# Reading the interface of a minibinder and a PqqD family chaperone

The target was a PqqD family peptide modification chaperone from an unclassified Brachybacterium, possibly just one domain of the protein. Its site comprised several strands, the loops around them and an adjoining helical surface.

Target sequence: MTRLRLARIVREVDGDDLWIGAVPHGPILHVEGAGAMVLAVLEGRDPLTVTDPAVGALREAPLPAPGDRPVLTAAQIVDALAADIPDLPEEADASIRDFLAQLRAAGILEVLVEADGGRA

The starting minibinder had 70 residues, with two helices, a loop, a strand and a short tail.

Starting sequence: PSEAEVERLIRKLFKRYVEILKNGEEPSEEDEDIQLLMKLSREYPNPKPYPKGGGKLPETERIRTFPLFQ

Predicted complex (target, then binder):
Amino acid sequence: MTRLRLARIVREVDGDDLWIGAVPHGPILHVEGAGAMVLAVLEGRDPLTVTDPAVGALREAPLPAPGDRPVLTAAQIVDALAADIPDLPEEADASIRDFLAQLRAAGILEVLVEADGGRA
Amino acid sequence: PSEAEVERLIRKLFKRYVEILKNGEEPSEEDEDIQLLMKLSREYPNPKPYPKGGGKLPETERIRTFPLFQ
Repeated sequence: MTRLRLARIVREVDGDDLWIGAVPHGPILHVEGAGAMVLAVLEGRDPLTVTDPAVGALREAPLPAPGDRPVLTAAQIVDALAADIPDLPEEADASIRDFLAQLRAAGILEVLVEADGGRA
Repeated sequence: PSEAEVERLIRKLFKRYVEILKNGEEPSEEDEDIQLLMKLSREYPNPKPYPKGGGKLPETERIRTFPLFQ
């Protein structure tokens, strides 16, 4: 199981859209949709706190300190969203995993190797 | 300046950068605020060598995930 942690990034909320990047390295991502909830989980936040339903926009929140960023697997991230969002689309698991792969490729996620085994 | 002050400045500069990008524009590589953002982001908290090809700004990619508001 690959373990993931949010890298040091910049993030800006713009209405219901999110702009994120590991500036100056890698691209700046303009994220639409549920990716904002995925990022909330990676920040150690409750994904239900991401949206303001009265306004139909994303809530602003500070990024966590580096030492407060959780280490998670893709399965844990999917499970966190599923626990809080009862009507996830059937394709949510695959969509979330694809998004995480894109974040990883953009330098937004750190990959933490498994354990103490050190098996070559 | 304190780590908190640097972080606030980085956020402010990135907000300005996003305002340019959301309008479909490209910022000038010579823009003082954009250059300051790149400098601070590279150096904070731990200075790193600037990548070869310096002066080049990051590319932008759109990623659409399933909708939040239905």

Every structure and binding outcome here was computed, and nothing was measured. Each step edited the best binder so far, the incumbent, and was compared with it.

## The binder's first helix and strand

Step 1 put tyrosine in place of both Phe14 and Glu59, alanine in place of Arg62 and arginine in place of Thr65. The set was predicted to be severely damaging, with no reliable bound arrangement. Phe14 had rested on target Val10, Arg11, Glu12, Trp19 and Ile28, while the other three lay along target residues 28 to 35. Alanine could not keep Arg62's salt bridge to target Glu32, but no edit could be blamed individually.

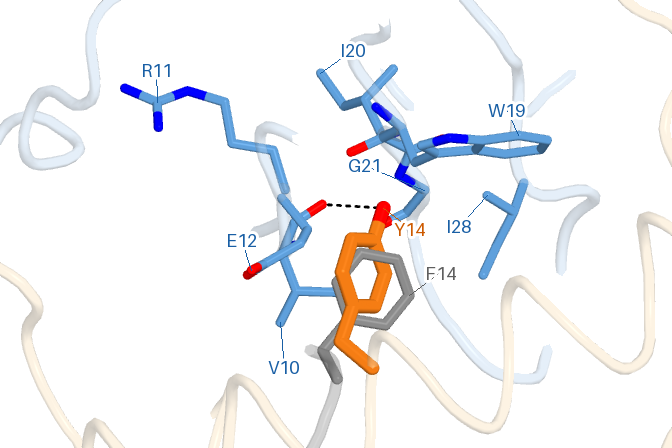
Tyrosine in place of Phe14 near target Val10, Trp19 and Ile28, with the old side chain gray, the new one orange and target residues blue. In every panel, a dashed line is a polar contact in that particular model; the description keeps to bonds found in a majority of the models.

Step 2 tried aspartate in place of Phe14, which alone was predicted to be highly damaging. The binder's placement again became uncertain. A short, charged group probably could not replace a ring covering a largely nonpolar patch, especially beside the target's negatively charged Glu12.

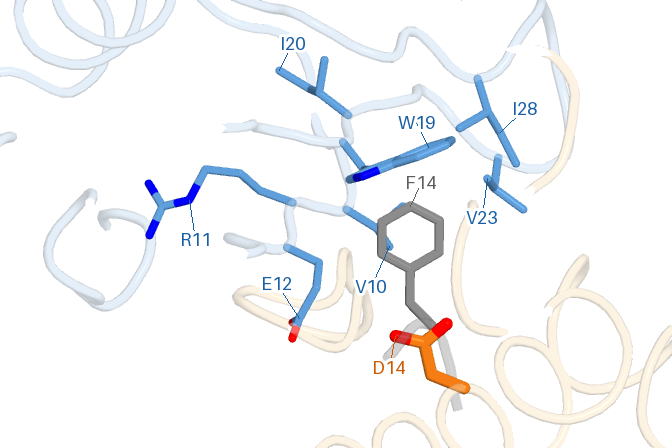
Aspartate in place of Phe14, overlaid on the earlier pose, with target Val10, Glu12, Trp19 and Ile28.

Step 3 combined serine in place of Pro45, histidine in place of Glu59, lysine in place of Arg62 and tyrosine in place of Phe66. These were predicted to be strongly damaging. The old residues had met target Arg8, Ile28, Glu32 and the surface around Ala34, respectively. Without a dependable model of the new complex, the cause stayed unresolved.

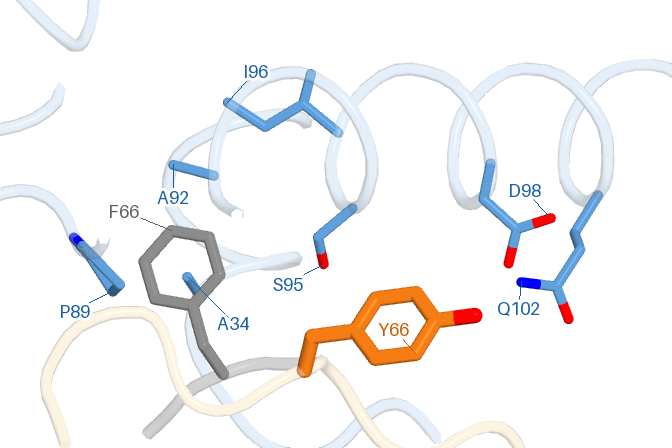
Tyrosine in place of Phe66, overlaid on the earlier pose, with target Ala34, Pro89, Ala92 and Ser95.

In step 4, alanine in place of Val18 was predicted to be very damaging. Valine had leaned on target Glu12 and Trp19, and the variant found no convincing position. Removing two methyl groups plausibly left too little side chain to cover the tryptophan.

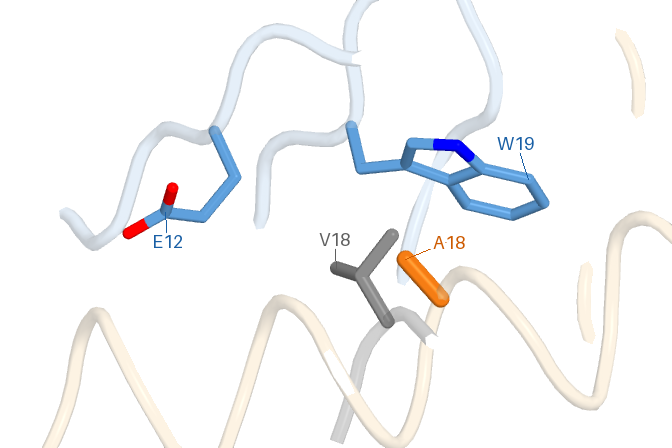
Alanine in place of Val18, with target Glu12 and Trp19.

## The strand edge at target Pro27 and Leu29

Step 5 introduced arginine in place of Lys39, leucine in place of Pro45 and lysine in place of Glu61. The combination was predicted to be advantageous and became the incumbent. Position 39 stayed off the interface, and Leu45 still met target Arg8. Lys61 preserved the packing on target Pro27 and Leu29 and the backbone hydrogen bonds to target Ile28 and His30. Binder Asn46 gained hydrogen bonds to the target backbone at Arg8 and Val23, perhaps contributing to a benefit that no single edit could claim.

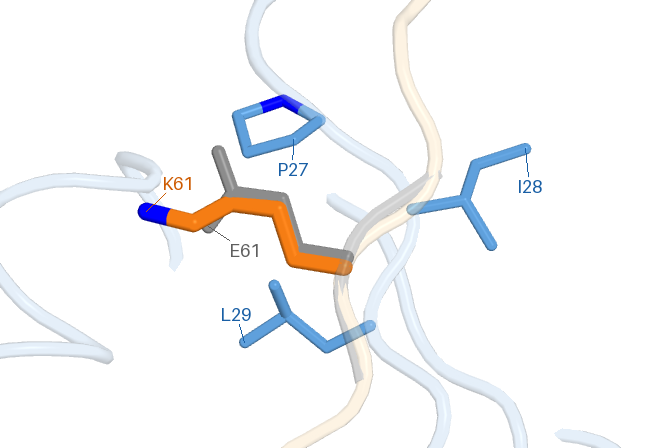
Lysine in place of Glu61, with target Pro27, Ile28 and Leu29.

Phenylalanine in place of Lys61, in step 6, was predicted to be severely damaging. The ring touched target Leu29, but the position lost its contact with target Pro27 and its backbone hydrogen bonds. The binder shifted, and its Arg64 lost a salt bridge to target Glu32. Since glutamate and lysine had both supported strand pairing here, a flexible polar chain seemed to fit better than a bulky ring.

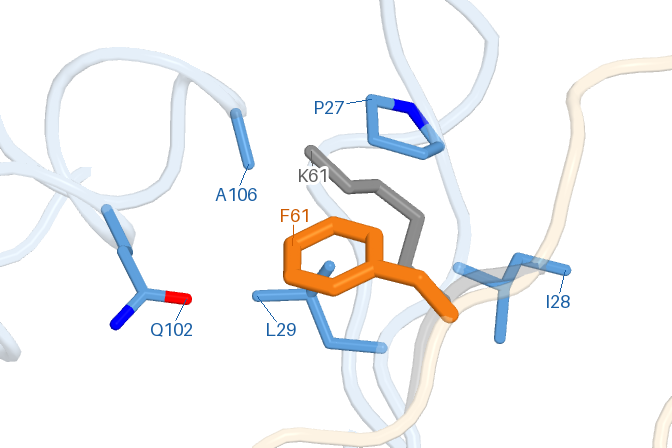
Phenylalanine in place of Lys61, with target Pro27, Ile28 and Leu29.

## The helices facing target Trp19 and Val23

For step 7, tyrosine in place of Lys22 was predicted to be damaging. Lysine had lain against target Trp19 and formed a salt bridge with target Asp14. Tyrosine only grazed that region, and binder Thr60 also lost Trp19. Lysine's hydrocarbon stem and charged tip apparently suited this pairing of an aromatic and an acid.

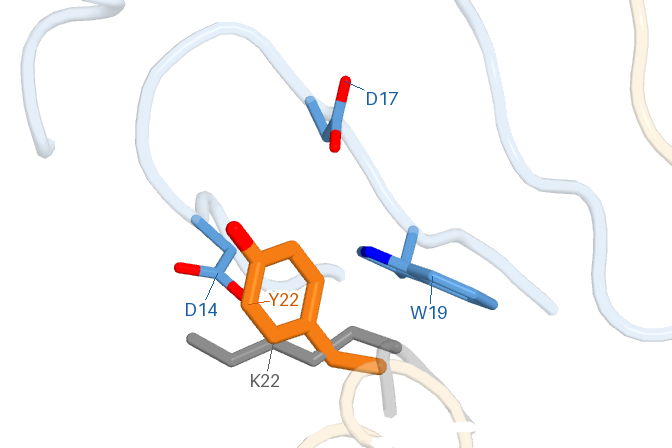
Tyrosine in place of Lys22, with target Asp14, Asp17 and Trp19.

Step 8 brought valine in place of Phe14, histidine in place of Lys22, isoleucine in place of Thr60 and arginine in place of Phe69. Together they were predicted to be heavily damaging. Val14 reached only target Val10, and His22 kept target Trp19 but lost the Asp14 salt bridge. Ile60 touched target Ile28 instead of Trp19, while Arg69 made no lasting contact. Reduced coverage around Trp19 was a likely contributor.

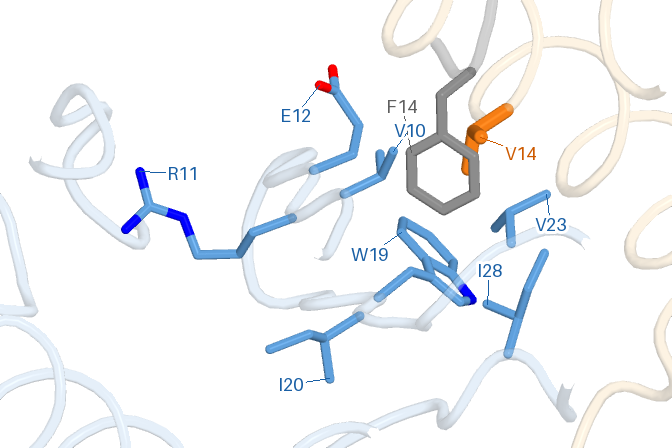
Valine in place of Phe14, with target Val10, Trp19, Ile20 and Ile28.

Asparagine in place of Leu37, in step 9, was predicted to be highly damaging, leaving the complex poorly defined. Leucine had merely brushed target Val23, so its contacts did not explain the loss. It may have supported the binder's own helical packing.

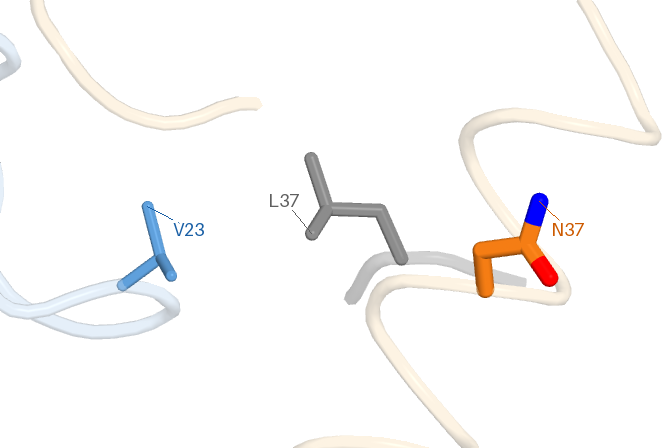
Asparagine in place of Leu37, overlaid on the earlier pose, with target Val23.

Step 10 used proline in place of Val18, histidine in place of Leu37, tyrosine in place of Arg42 and leucine in place of Phe69. The prediction was again severely damaging, with no trustworthy placement. Val18 had covered target Trp19, Leu37 and Arg42 had faced target Val23 and Pro24, and Phe69 had reached target Asp16, Thr51, Gly56 and Ala57. Proline tends to break helices, making it a suspect, though an unproven one.

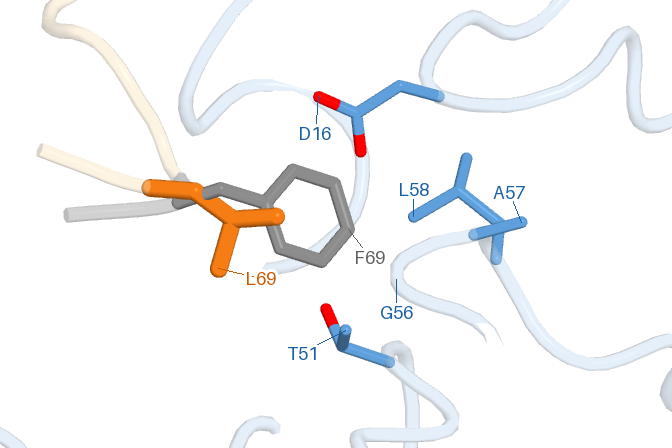
Leucine in place of Phe69, with target Asp16, Thr51, Gly56 and Ala57.

## The binder's tail and the target's helical surface

Step 11 joined alanine in place of Ser41, arginine in place of Lys48, glutamine in place of Phe66 and leucine in place of Phe69. This set was predicted to be advantageous, and all four edits passed into the incumbent. Ala41 and Arg48 kept their predecessors' contacts with target Val23 and His25. Gln66 only skimmed the surface where phenylalanine had packed, but Leu69 moved onto target Met37 and Ile85, and binder Leu68 gained target Leu81.

The tail's new nonpolar fit may have helped. Leu69 had also appeared in step 10, a reminder that a group's outcome says little about each member.

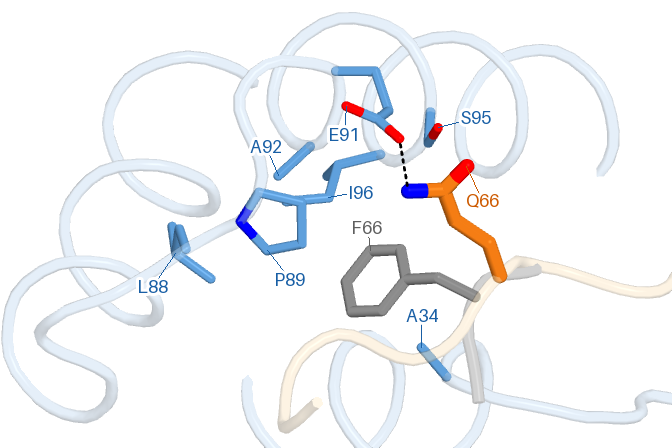
Glutamine in place of Phe66, with target Ala34, Pro89, Glu91 and Ser95.

In step 12, lysine in place of both Leu45 and Leu68, leucine in place of Pro58 and serine in place of Thr65 were predicted to be strongly damaging. The binder shifted. Lys45 gained contacts near target Arg8, but Leu58 let go of target Ile28, and Ser65 lost the backbone pairing with target Glu32 and Ala34. Lys68 left the nonpolar patch around target Leu81, Ile85 and Leu88 for target Glu91 and Ser95, as might be expected of a charge avoiding burial.

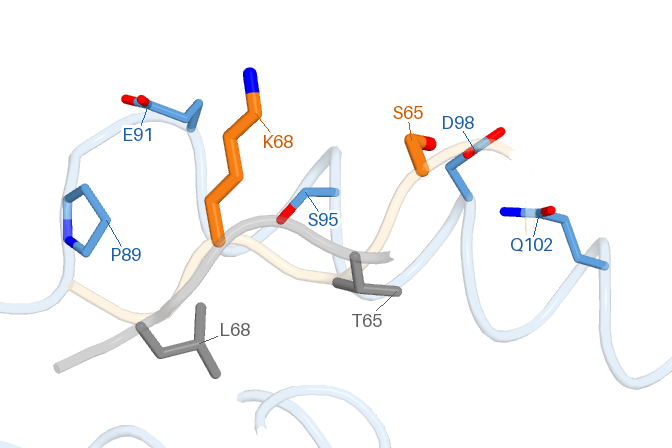
Lysine in place of Leu68 and serine in place of Thr65, with the old binder overlaid on the new pose near target Glu91, Ser95 and Gln102.

## The binder's helices and the target from Pro24 to His30

Step 13, glutamate in place of Ala4, was predicted to be tolerated, with essentially no change. Neither side chain made steady contact with the target, and the incumbent kept alanine.

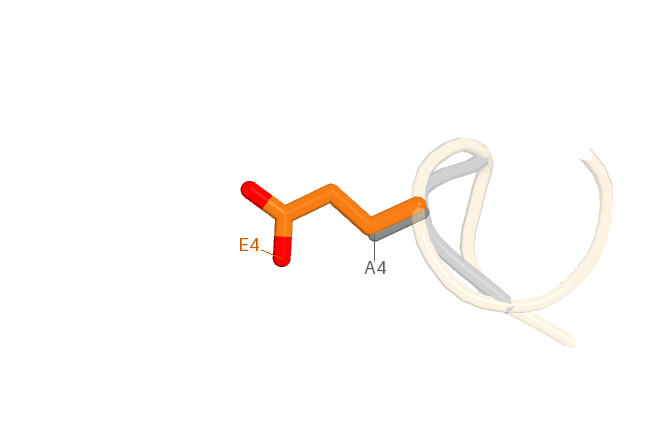
Glutamate in place of Ala4, with no target residue near enough to be drawn.

At step 14, alanine in place of Arg42 was predicted to be advantageous and was carried forward. Alanine still touched target Pro24, and binder Tyr50 now joined it, although binder Lys15 lost a salt bridge to target Glu12. Arginine had made no salt bridge with the target, and removing its bulk may have let the binder settle around the proline.

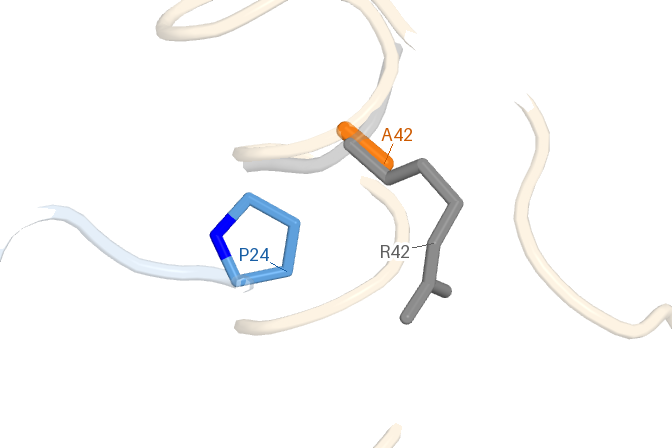
Alanine in place of Arg42, with target Pro24.

Glutamine in place of Arg48, in step 15, was predicted to be tolerated, neither helping nor hurting. It lost the packing on target His25 but kept the hydrogen bond to it and the contact with target Pro24, suggesting that charge was dispensable here. The incumbent retained arginine.

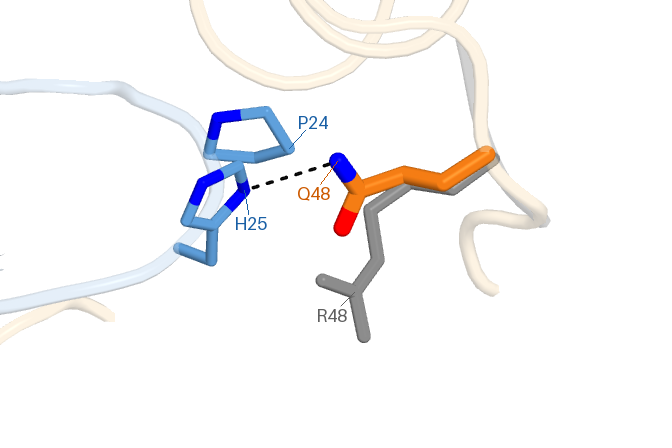
Glutamine in place of Arg48, with target Pro24 and His25.

Step 16 placed alanine in place of Tyr17 and was predicted to be very damaging. Tyrosine had packed against target Ile28, which alanine did not reach. Farther away, binder Thr65 lost a backbone bond to target Ala34, so the ring may have helped seat the whole binder.

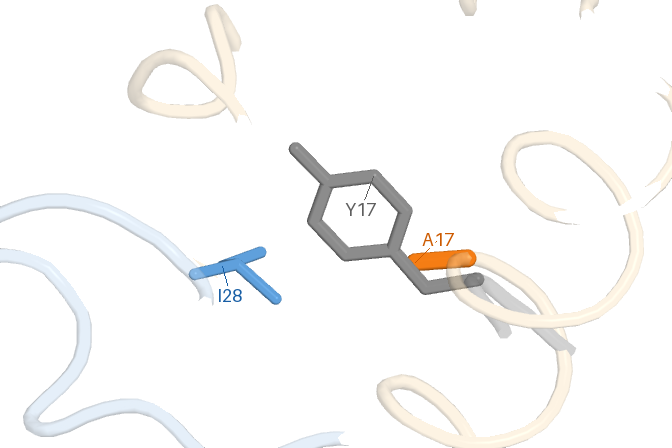
Alanine in place of Tyr17, with target Ile28.

Step 17 grouped valine in place of Ala42, serine in place of Pro58 and leucine in place of Ile63. They were predicted to be severely damaging. Leu63 kept isoleucine's contacts, including target Leu29 and Phe99. Val42 still met target Pro24, but binder Tyr50 no longer did, and Ser58 traded target Ile28 for a hydrogen bond to the backbone of target Gly26. Either loss could have mattered.

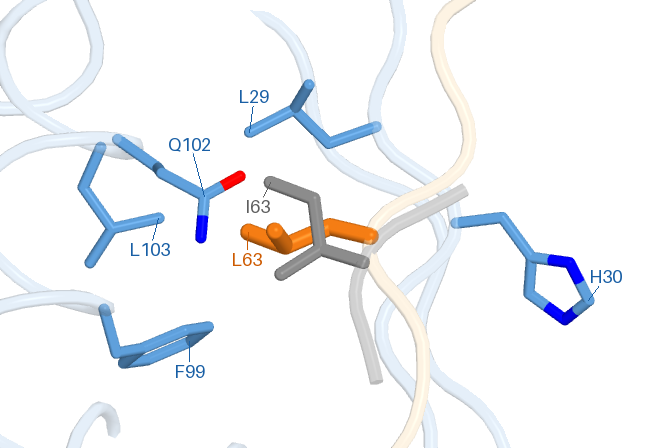
Leucine in place of Ile63, with target Leu29, His30, Phe99 and Gln102.

## What the target asks of a binder

The best design came from step 14, carrying Arg39, Ala41, Ala42, Leu45, Arg48, Lys61, Gln66 and Leu69. Its interface was modelled with confidence, and it was predicted to be far better than the start.

Final sequence: PSEAEVERLIRKLFKRYVEILKNGEEPSEEDEDIQLLMRLAAEYLNPRPYPKGGGKLPETKRIRTQPLLQ

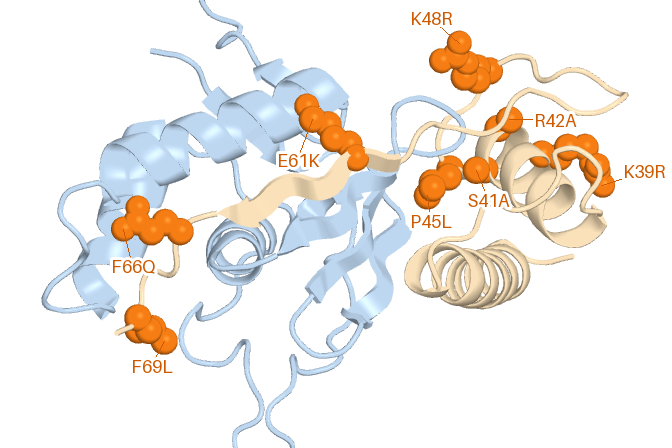
The final complex, with the target pale blue, the binder pale orange and side chains differing from the start as orange spheres.

The predictions favored substantial hydrophobic side chains over target Val10, Trp19 and Ile28, supplied by binder Phe14, Tyr17 and Val18, with Lys22 reaching target Asp14. They also favored unbroken backbone pairing between binder residues 59 to 65 and target residues 28 to 34, with a flexible polar residue at binder position 61. Small Ala42 suited target Pro24, and binder position 48 accepted either arginine or glutamine. Evidence for Pro58 on target Ile28, and for Leu68 and Leu69 on the target's nonpolar helical patch, was weaker because it came from grouped edits.

In the binder, the predictions argued against shrinking positions 14, 17 or 18, charging position 14, putting a ring at 22 or 61, or making Leu37 polar, however slight its contact with the target.